Engineer: The target is a phage portal protein from Paenibacillus, possibly just one domain: MKLYPASIGVVNVEEIKQGIAKRLKELFPAASVYTEQVEQGFTKPAFFVRQTEGAQKHVMNRRYIRTGTFDIAYFPVPGSSQLIRDCETVRDTLYERLELIPWEGHTYRSSGMRYTLADNVLHFYVSFEVHVMRPKEAVPTMRNLVQEEHIRHD

The starting binder is a nanobody, numbered sequentially like the target: QVQLVESGGGSVQAGGSLRLSCAASGNISNILAMGWFRQGPGKEREGVASIITGDGSTYYTDSVKGRFTISQDNAKNTIYLQMNSLKPEDTAMYFCAGISRILFKPLDPNEYNYWGRGTQVTVSS

Co-folded model of the target and the binder:
Amino acid sequence: MKLYPASIGVVNVEEIKQGIAKRLKELFPAASVYTEQVEQGFTKPAFFVRQTEGAQKHVMNRRYIRTGTFDIAYFPVPGSSQLIRDCETVRDTLYERLELIPWEGHTYRSSGMRYTLADNVLHFYVSFEVHVMRPKEAVPTMRNLVQEEHIRHD
Amino acid sequence: QVQLVESGGGSVQAGGSLRLSCAASGNISNILAMGWFRQGPGKEREGVASIITGDGSTYYTDSVKGRFTISQDNAKNTIYLQMNSLKPEDTAMYFCAGISRILFKPLDPNEYNYWGRGTQVTVSS
Repeated sequence: MKLYPASIGVVNVEEIKQGIAKRLKELFPAASVYTEQVEQGFTKPAFFVRQTEGAQKHVMNRRYIRTGTFDIAYFPVPGSSQLIRDCETVRDTLYERLELIPWEGHTYRSSGMRYTLADNVLHFYVSFEVHVMRPKEAVPTMRNLVQEEHIRHD
Repeated sequence: QVQLVESGGGSVQAGGSLRLSCAASGNISNILAMGWFRQGPGKEREGVASIITGDGSTYYTDSVKGRFTISQDNAKNTIYLQMNSLKPEDTAMYFCAGISRILFKPLDPNEYNYWGRGTQVTVSS
């Protein structure tokens, strides 16, 4: 039998990813923004947003710090004479506009940004730290046996 | 070098309809969006409607929503503006425009690189 995970990190990661995607579409209306695998070719220019790394570190008691790094890959129009300039414009805009990502009443602050530009693809990496509090673990009712309760994490 | 040629303008009574066309030619592979802009007598040029060429997303200024429809025919490199329920305040020179930059506001005329010569639309009351 599998117990519930110690925390509910998937929800916060999805919120940040969707917040990034929304910001990208607002900033770059001519670019397609993908957050899921595309079954076939995709329209350029395009952004792909995916989580590349995640970690969780126990701080104290029920407090945890979850970190996540997102790769925002920008694919410019192939063969454009403005390809490098477009990538540089996108890079600089992302440095300025991804520091805070609002989503449904929450605001996520980036903890670091970096980029690489290779093979005419800009990879912009942005990291976030999310503080979560794991709810108190319920005591199974005795005779009740070893019975795992439903848990709220933080 | 990009060439944009508008057609379809003319005079019509209020409540009537017109359809504008804009054919693009030349080095158009880098055009990311196209749109319609208008300039009335003594007024500044303003955005009317625009379309993202890659995914077909459209943008409209509030005063034309529900009355005007922008569309594209990628096989002919042409965009259209169907104008219904025309009003005298729609009287203007209508310009087709295109843009090749990635960072832009869809209805801001100052953002567009390429412009046609315009076609006159006159709506009489």

How does it sit?

Analyst: Every structure and outcome here is computed, not measured. The binder's CDR3 lies against the target's Phe28–Ala30 loop and a neighbouring helix, with binder Ile102 nestled among target Phe28, Pro45, Tyr74, Asp86 and Val90. Leu32 in CDR1 and Ile52 in CDR2 add nonpolar contacts, and binder Asp55 forms a salt bridge with target Lys25.

Engineer: The first trial is p.Tyr59Phe/p.Leu103Pro. Tyr59 in CDR2 grazes target Pro29, while Leu103 in CDR3 rests on target Phe28 and Thr89. Is the predicted binding stronger or weaker?

Analyst: Far weaker, with no reliable pose. Proline may distort CDR3, but the lost tyrosine hydroxyl could also contribute.

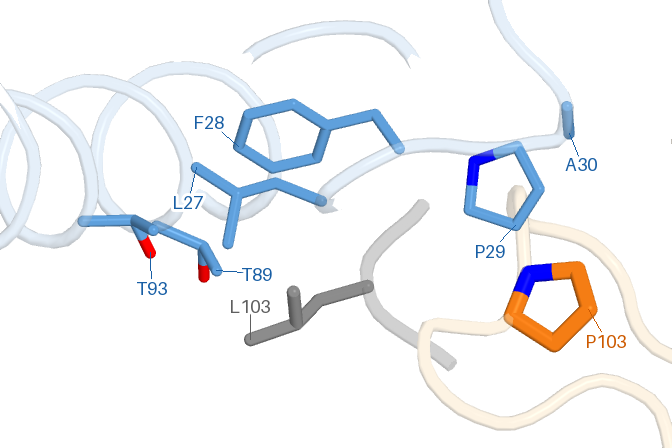
p.Leu103Pro overlaid on the parent's pose near target Phe28 and Thr89, with the old side chain gray, the new orange and target residues blue. Throughout, dashed lines are the polar contacts of just the one model drawn; the text goes by what most predictions agree on, which may be fewer bonds.

Engineer: Is p.Leu103Ile alone, at that same contact, expected to gain affinity?

Analyst: No, predicted affinity falls, and the placement becomes uncertain. Isoleucine is similarly hydrophobic, so its branching next to the backbone may be what fits poorly.

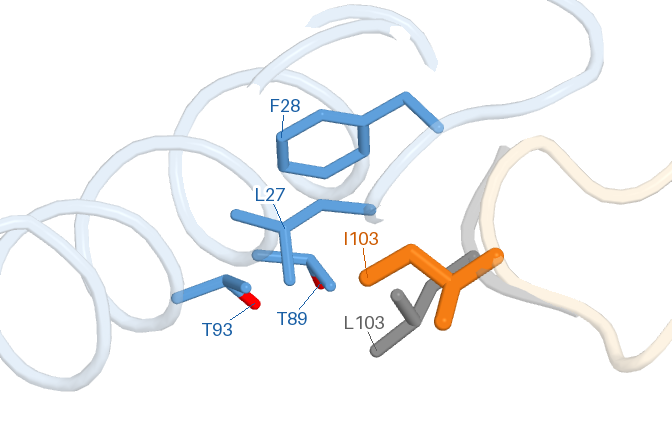
p.Leu103Ile with target Leu27, Phe28, Thr89 and Thr93.

Engineer: I'm considering ordering p.Asp55Asn/p.Phe104Leu. Asp55 pairs with target Lys25, and Phe104 in CDR3 covers target Pro29 and Ala30. Is it modelled to bind better or worse than the parent, our best design so far?

Analyst: About the same, so the parent stays. Asn55 loses the salt bridge and only brushes target Pro29, while Leu104 packs against target Phe28. Binder Leu103 leaves target Thr89, and binder Arg101 nears the like-charged target Arg85. Either the bridge is dispensable or other changes offset its loss.

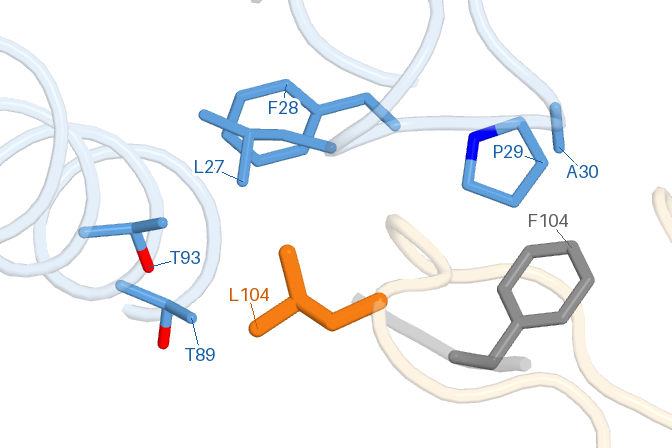
p.Phe104Leu with target Phe28, Pro29 and Ala30.

Engineer: Binder Leu32 lies against target Ala30 and Pro45. Is predicted binding diminished by p.Leu32Val?

Analyst: Yes, diminished, and no convincing pose emerges. Valine is probably too short to fill the space between those residues.

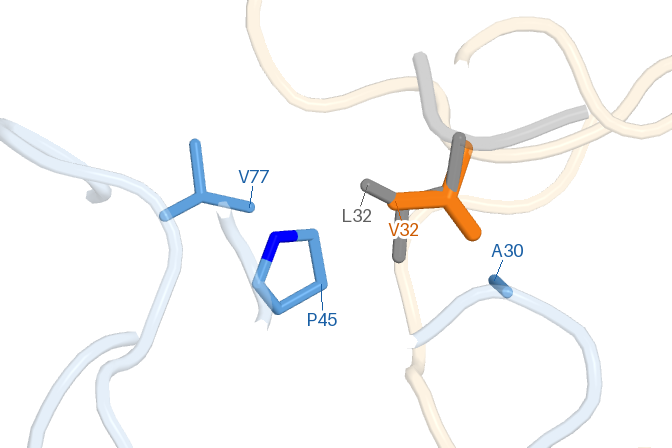
p.Leu32Val with target Ala30, Pro45 and Val77.

Engineer: Asn30 in CDR1 skims target Val77, Ser80 and Ser81. Can p.Asn30Thr be regarded as beneficial?

Analyst: No, it is predicted to be inconsequential and isn't kept. Thr30 settles against target Ser80, apparently an even trade between small polar side chains.

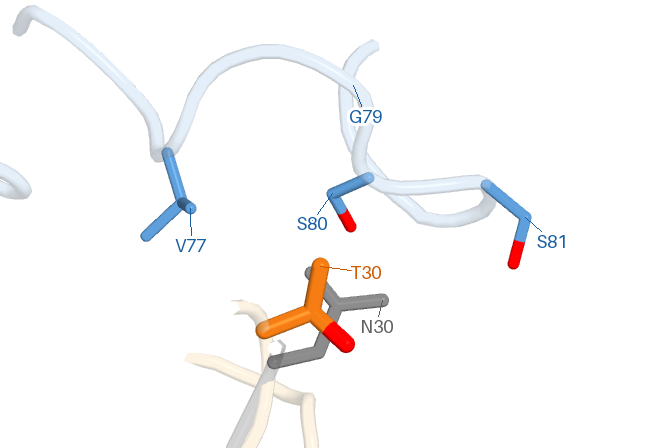
p.Asn30Thr with target Val77, Ser80 and Ser81.

Engineer: Next is p.Asn30Lys/p.Ile52Ser/p.Gly54Tyr/p.Pro106Gly. Asn30 skims that same loop, Ile52 covers target Pro29 and Ala30, Gly54 in CDR2 has no stable contact, and Pro106 in CDR3 meets target Pro29. Stronger or weaker?

Analyst: Much weaker in the prediction, without a dependable pose. Stripping nonpolar contact from both sides of target Pro29 is a plausible cause, though no single mutation can be blamed.

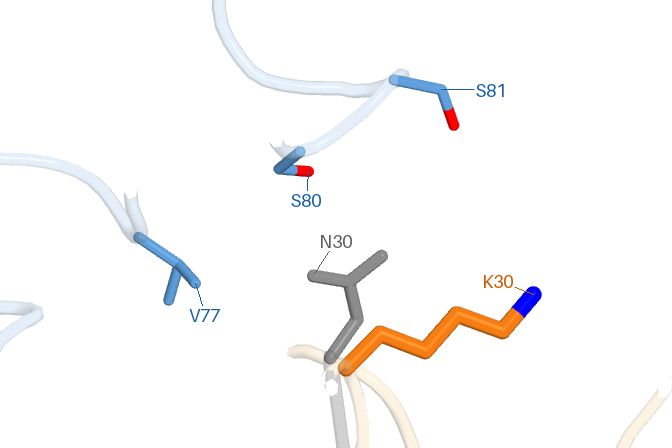
p.Asn30Lys overlaid on the parent's pose, with target Val77, Ser80 and Ser81.

Engineer: Does p.Ser29Glu/p.Pro106Ala gain affinity? Ser29 in CDR1 lightly touches target Val77, and Pro106 rests on target Pro29.

Analyst: No, computed affinity drops and the pose is unresolved. Alanine may offer target Pro29 too little surface, or the added charge may be unwelcome.

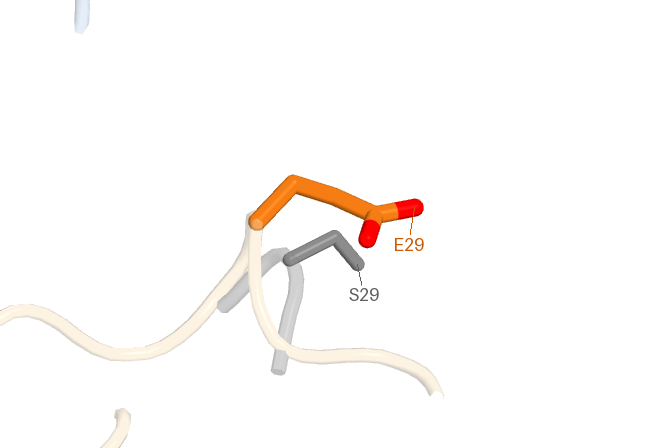
p.Ser29Glu, with no target residue close enough to draw.

Engineer: Ile52 sits on target Pro29 and Ala30. Would p.Ile52Tyr bind better or worse?

Analyst: Predicted binding is far worse, with no trustworthy placement. An aromatic ring is probably too bulky this close to the target loop.

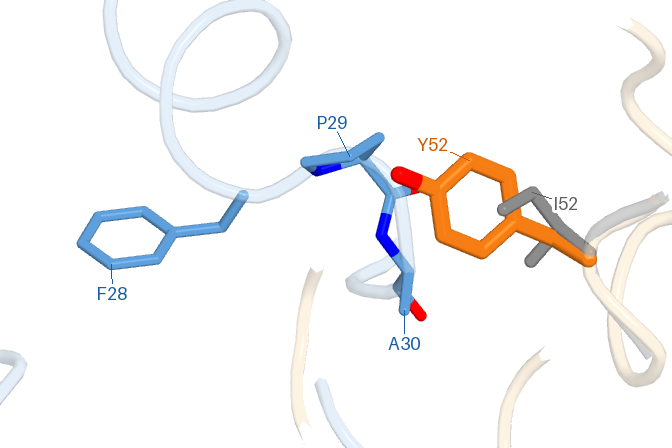
p.Ile52Tyr overlaid on the parent's pose, with target Phe28, Pro29 and Ala30.

Engineer: Take p.Ile52Ser/p.Ile102Asp. Ile52 covers that loop, and Ile102 fills the site around target Phe28, Tyr74 and Val90. Is binding diminished?

Analyst: Yes, severely in the model, and no clear pose remains. Aspartate would put a charge in a mostly nonpolar site beside target Asp86, a likely penalty, although Ser52 may share responsibility.

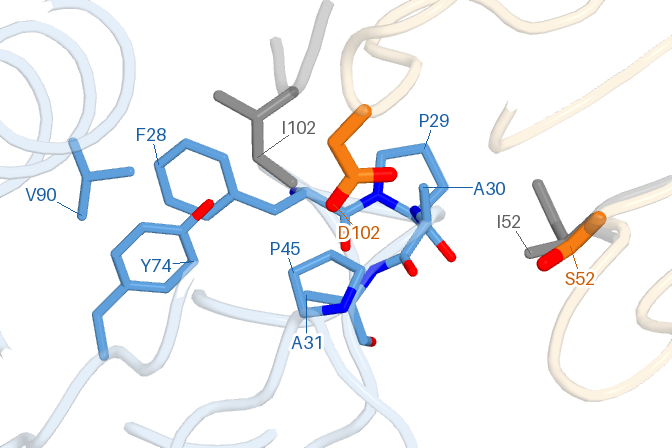
p.Ile102Asp/p.Ile52Ser overlaid on the parent's pose, with target Phe28, Ala30, Tyr74 and Val90.

Engineer: Is p.Tyr59Leu/p.Leu103Phe beneficial? Tyr59 grazes target Pro29, and Leu103 contacts target Phe28 and Thr89.

Analyst: No, it is predicted to be detrimental. The placement is uncertain, so contacts cannot tell us whether losing one ring or adding the other is responsible.

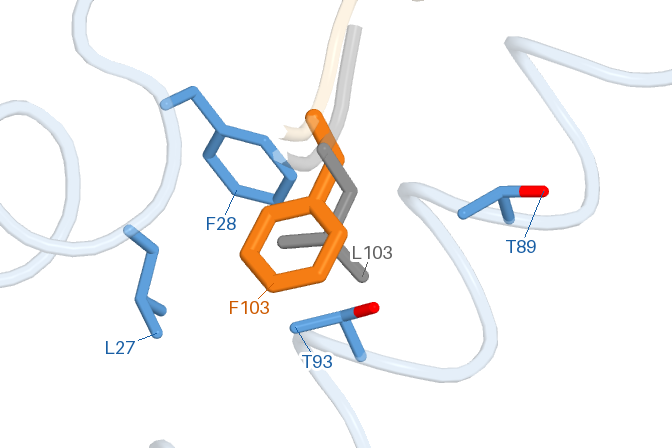
p.Leu103Phe overlaid on the parent's pose, with target Leu27, Phe28 and Thr89.

Engineer: Does p.Tyr59Pro alone, at that light contact with target Pro29, make a stronger or weaker binder?

Analyst: A far weaker one by prediction, with no settled pose. So faint a contact hardly explains that; proline may disturb the binder's own backbone.

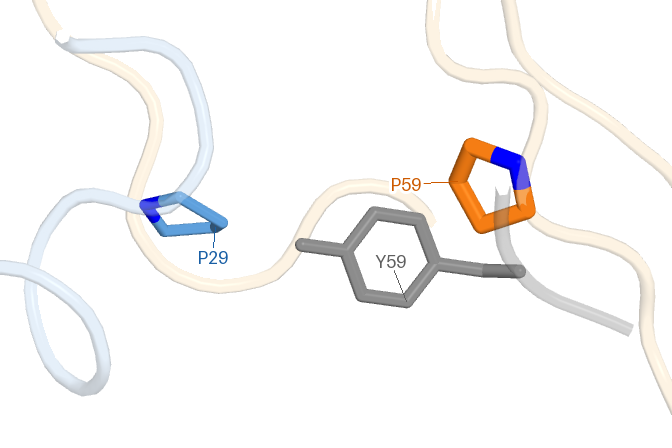
p.Tyr59Pro with target Pro29.

Engineer: In CDR3, Ser100 has no consistent contact, and Phe104 covers target Pro29 and Ala30. Does p.Ser100Thr/p.Phe104Met gain affinity?

Analyst: Yes, predicted affinity improves, and this becomes the parent. Thr100 brushes target Val77, and Met104 reaches target Phe28 and Thr93. Binder Arg101 gains packing on target Gln82 and a salt bridge with target Asp86. Binder Ile102 trades target Pro45 for Thr89, which binder Leu103 releases. Flexible methionine may help CDR3 settle against the helix, but neither mutation is tested alone.

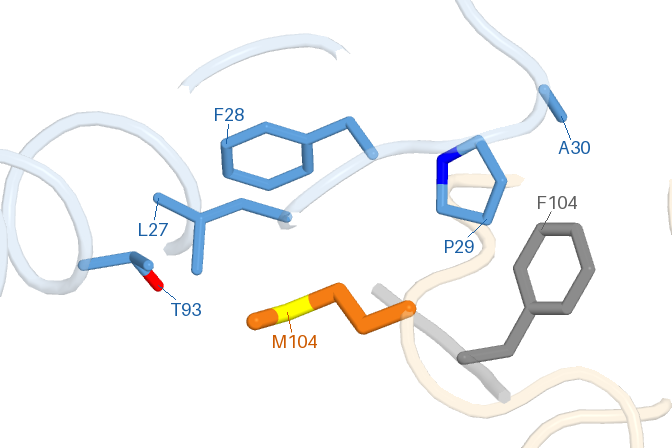
p.Phe104Met with target Phe28, Pro29, Ala30 and Thr93.

Engineer: Consider p.Asn30Val/p.Asp55Arg/p.Ile102Thr/p.Pro106Tyr. Asn30 now leans on target Val77, Asp55 pairs with target Lys25, Ile102 contacts target Phe28, Asp86, Thr89 and Val90, and Pro106 meets target Pro29. Better or worse?

Analyst: Predicted binding is much worse, with no credible pose. Arginine could repel target Lys25, and threonine makes the central contact smaller and more polar, but the four effects cannot be separated.

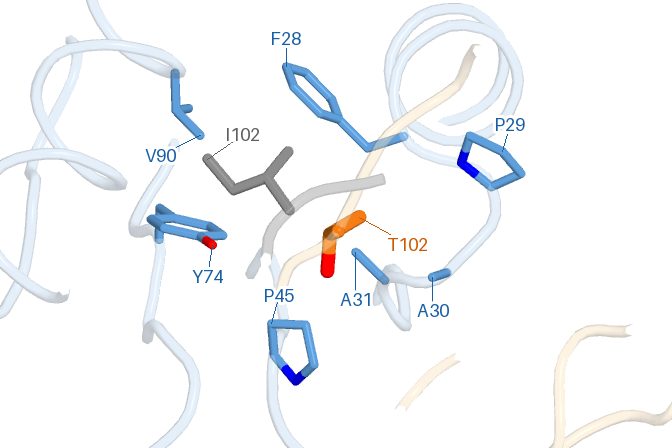
p.Ile102Thr overlaid on the parent's pose, with target Phe28, Tyr74 and Val90.

Engineer: Now p.Ile52Ala/p.Gly54Ser/p.Ile99Ser/p.Pro106Ile. Ile52 touches target Ala30, Pro106 touches target Pro29, and neither Gly54 nor Ile99 in CDR3 has a lasting contact. Is binding diminished?

Analyst: No, the model has it enhanced, and all four carry forward. The pose shifts. Ala52 and Ile106 keep those contacts, while Ser99 still has none. Ser54 hydrogen-bonds to target Ala30's backbone and, through its own backbone, to target Thr43.

Binder Tyr59 gains a hydrogen bond to target Pro29's backbone, and binder Asn30 leaves target Val77 to bond with Ser80 and Ser81. Packing is lost between binder Leu32 and target Ala30, and between binder Arg101 and target Gln82. A smaller residue 52 may let CDR2 approach closely enough for its new bonds, though the credit belongs to the set.

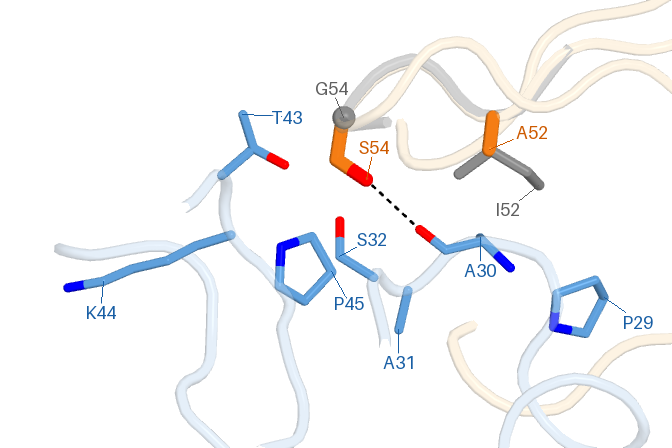
p.Gly54Ser/p.Ile52Ala with target Pro29, Ala30 and Thr43, the old binder overlaid on the new pose.

Engineer: Ile28 in CDR1 has no regular contact with the target. Is p.Ile28Thr beneficial?

Analyst: No, it is computed to make little difference, and the parent stands. Threonine makes no steady contact either, which probably explains the tolerance.

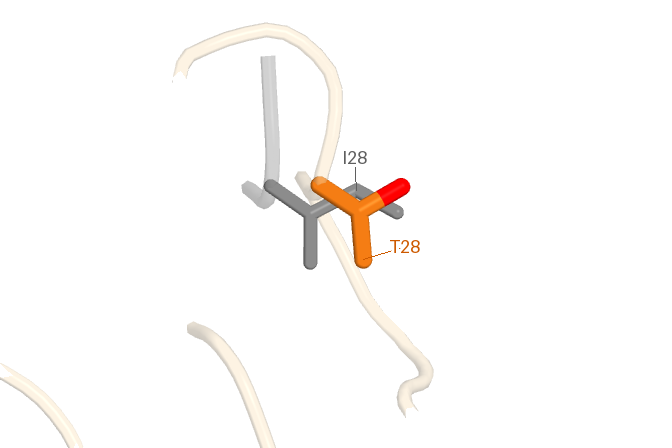
p.Ile28Thr, with no target residue close enough to draw.

Engineer: Glu111 in CDR3 has no regular contact with the target. With p.Glu111Ser, is the binder stronger or weaker?

Analyst: Stronger in the prediction, making this the new parent. Ser111 stays clear of the target, but binder Met104 gains a backbone-to-backbone hydrogen bond with target Leu27. Binder Ser54 loses its bond to target Thr43, and binder Leu103 loses contact with target Thr93. The effect appears indirect, perhaps through CDR3's shape or charge.

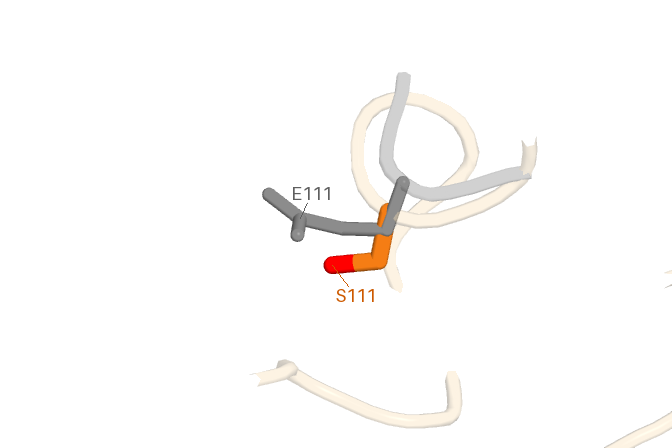
p.Glu111Ser, with no target residue close enough to draw.

Engineer: Leu103 now lies against target Leu27, Phe28 and Thr89. Does p.Leu103Phe alone gain affinity?

Analyst: No, predicted affinity is essentially unchanged, so leucine stays. The ring keeps target Leu27 and Phe28 and exchanges Thr89 for Thr93. That suggests the earlier drop involved p.Tyr59Leu, although the parent has changed since then.

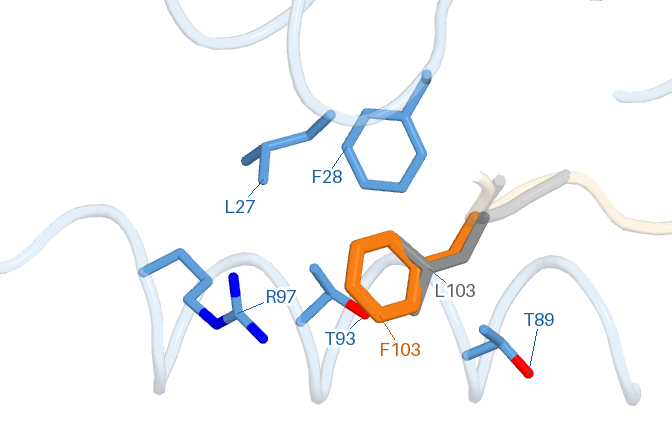
p.Leu103Phe with target Leu27, Phe28, Thr89 and Thr93.

Engineer: Which design is best overall?

Analyst: The one carrying p.Ile52Ala/p.Gly54Ser/p.Ile99Ser/p.Ser100Thr/p.Phe104Met/p.Pro106Ile/p.Glu111Ser. It is predicted to bind far better than the start, with a confidently modelled interface: QVQLVESGGGSVQAGGSLRLSCAASGNISNILAMGWFRQGPGKEREGVASIATSDGSTYYTDSVKGRFTISQDNAKNTIYLQMNSLKPEDTAMYFCAGSTRILMKILDPNSYNYWGRGTQVTVSS

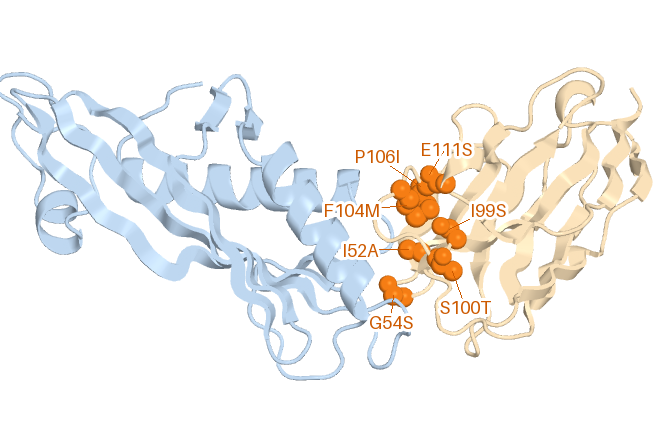
The final complex, with the target pale blue, the binder pale orange and side chains that differ from the start as orange spheres.

Engineer: What does this target want from a binder?

Analyst: The predictions favor a nonpolar centre. Binder Ile102 fills the site formed by target Phe28, Pro45, Tyr74, Asp86, Thr89 and Val90. Binder position 103 takes leucine or phenylalanine against target Leu27 and Phe28, binder Met104 and Ile106 cover target Pro29, and binder Leu32 reaches target Pro45. Small Ala52 fits against target Ala30.

Around that centre, they favor polar partners. Binder Ser54 and Tyr59 bond to the backbone of target Ala30 and Pro29, binder Asn30 to target Ser80 and Ser81, and binder Thr100's backbone to target Gln82. Binder Asp55 engages target Lys25 and Ser32, though its charge may be dispensable. Away from the contact, serine is preferred to glutamate at binder position 111.

In the binder, the predictions disfavor tyrosine at 52, valine at 32, isoleucine at 103 and proline at 59. Polar residues at 102 and proline at 103 also look risky, though they appear only alongside other mutations.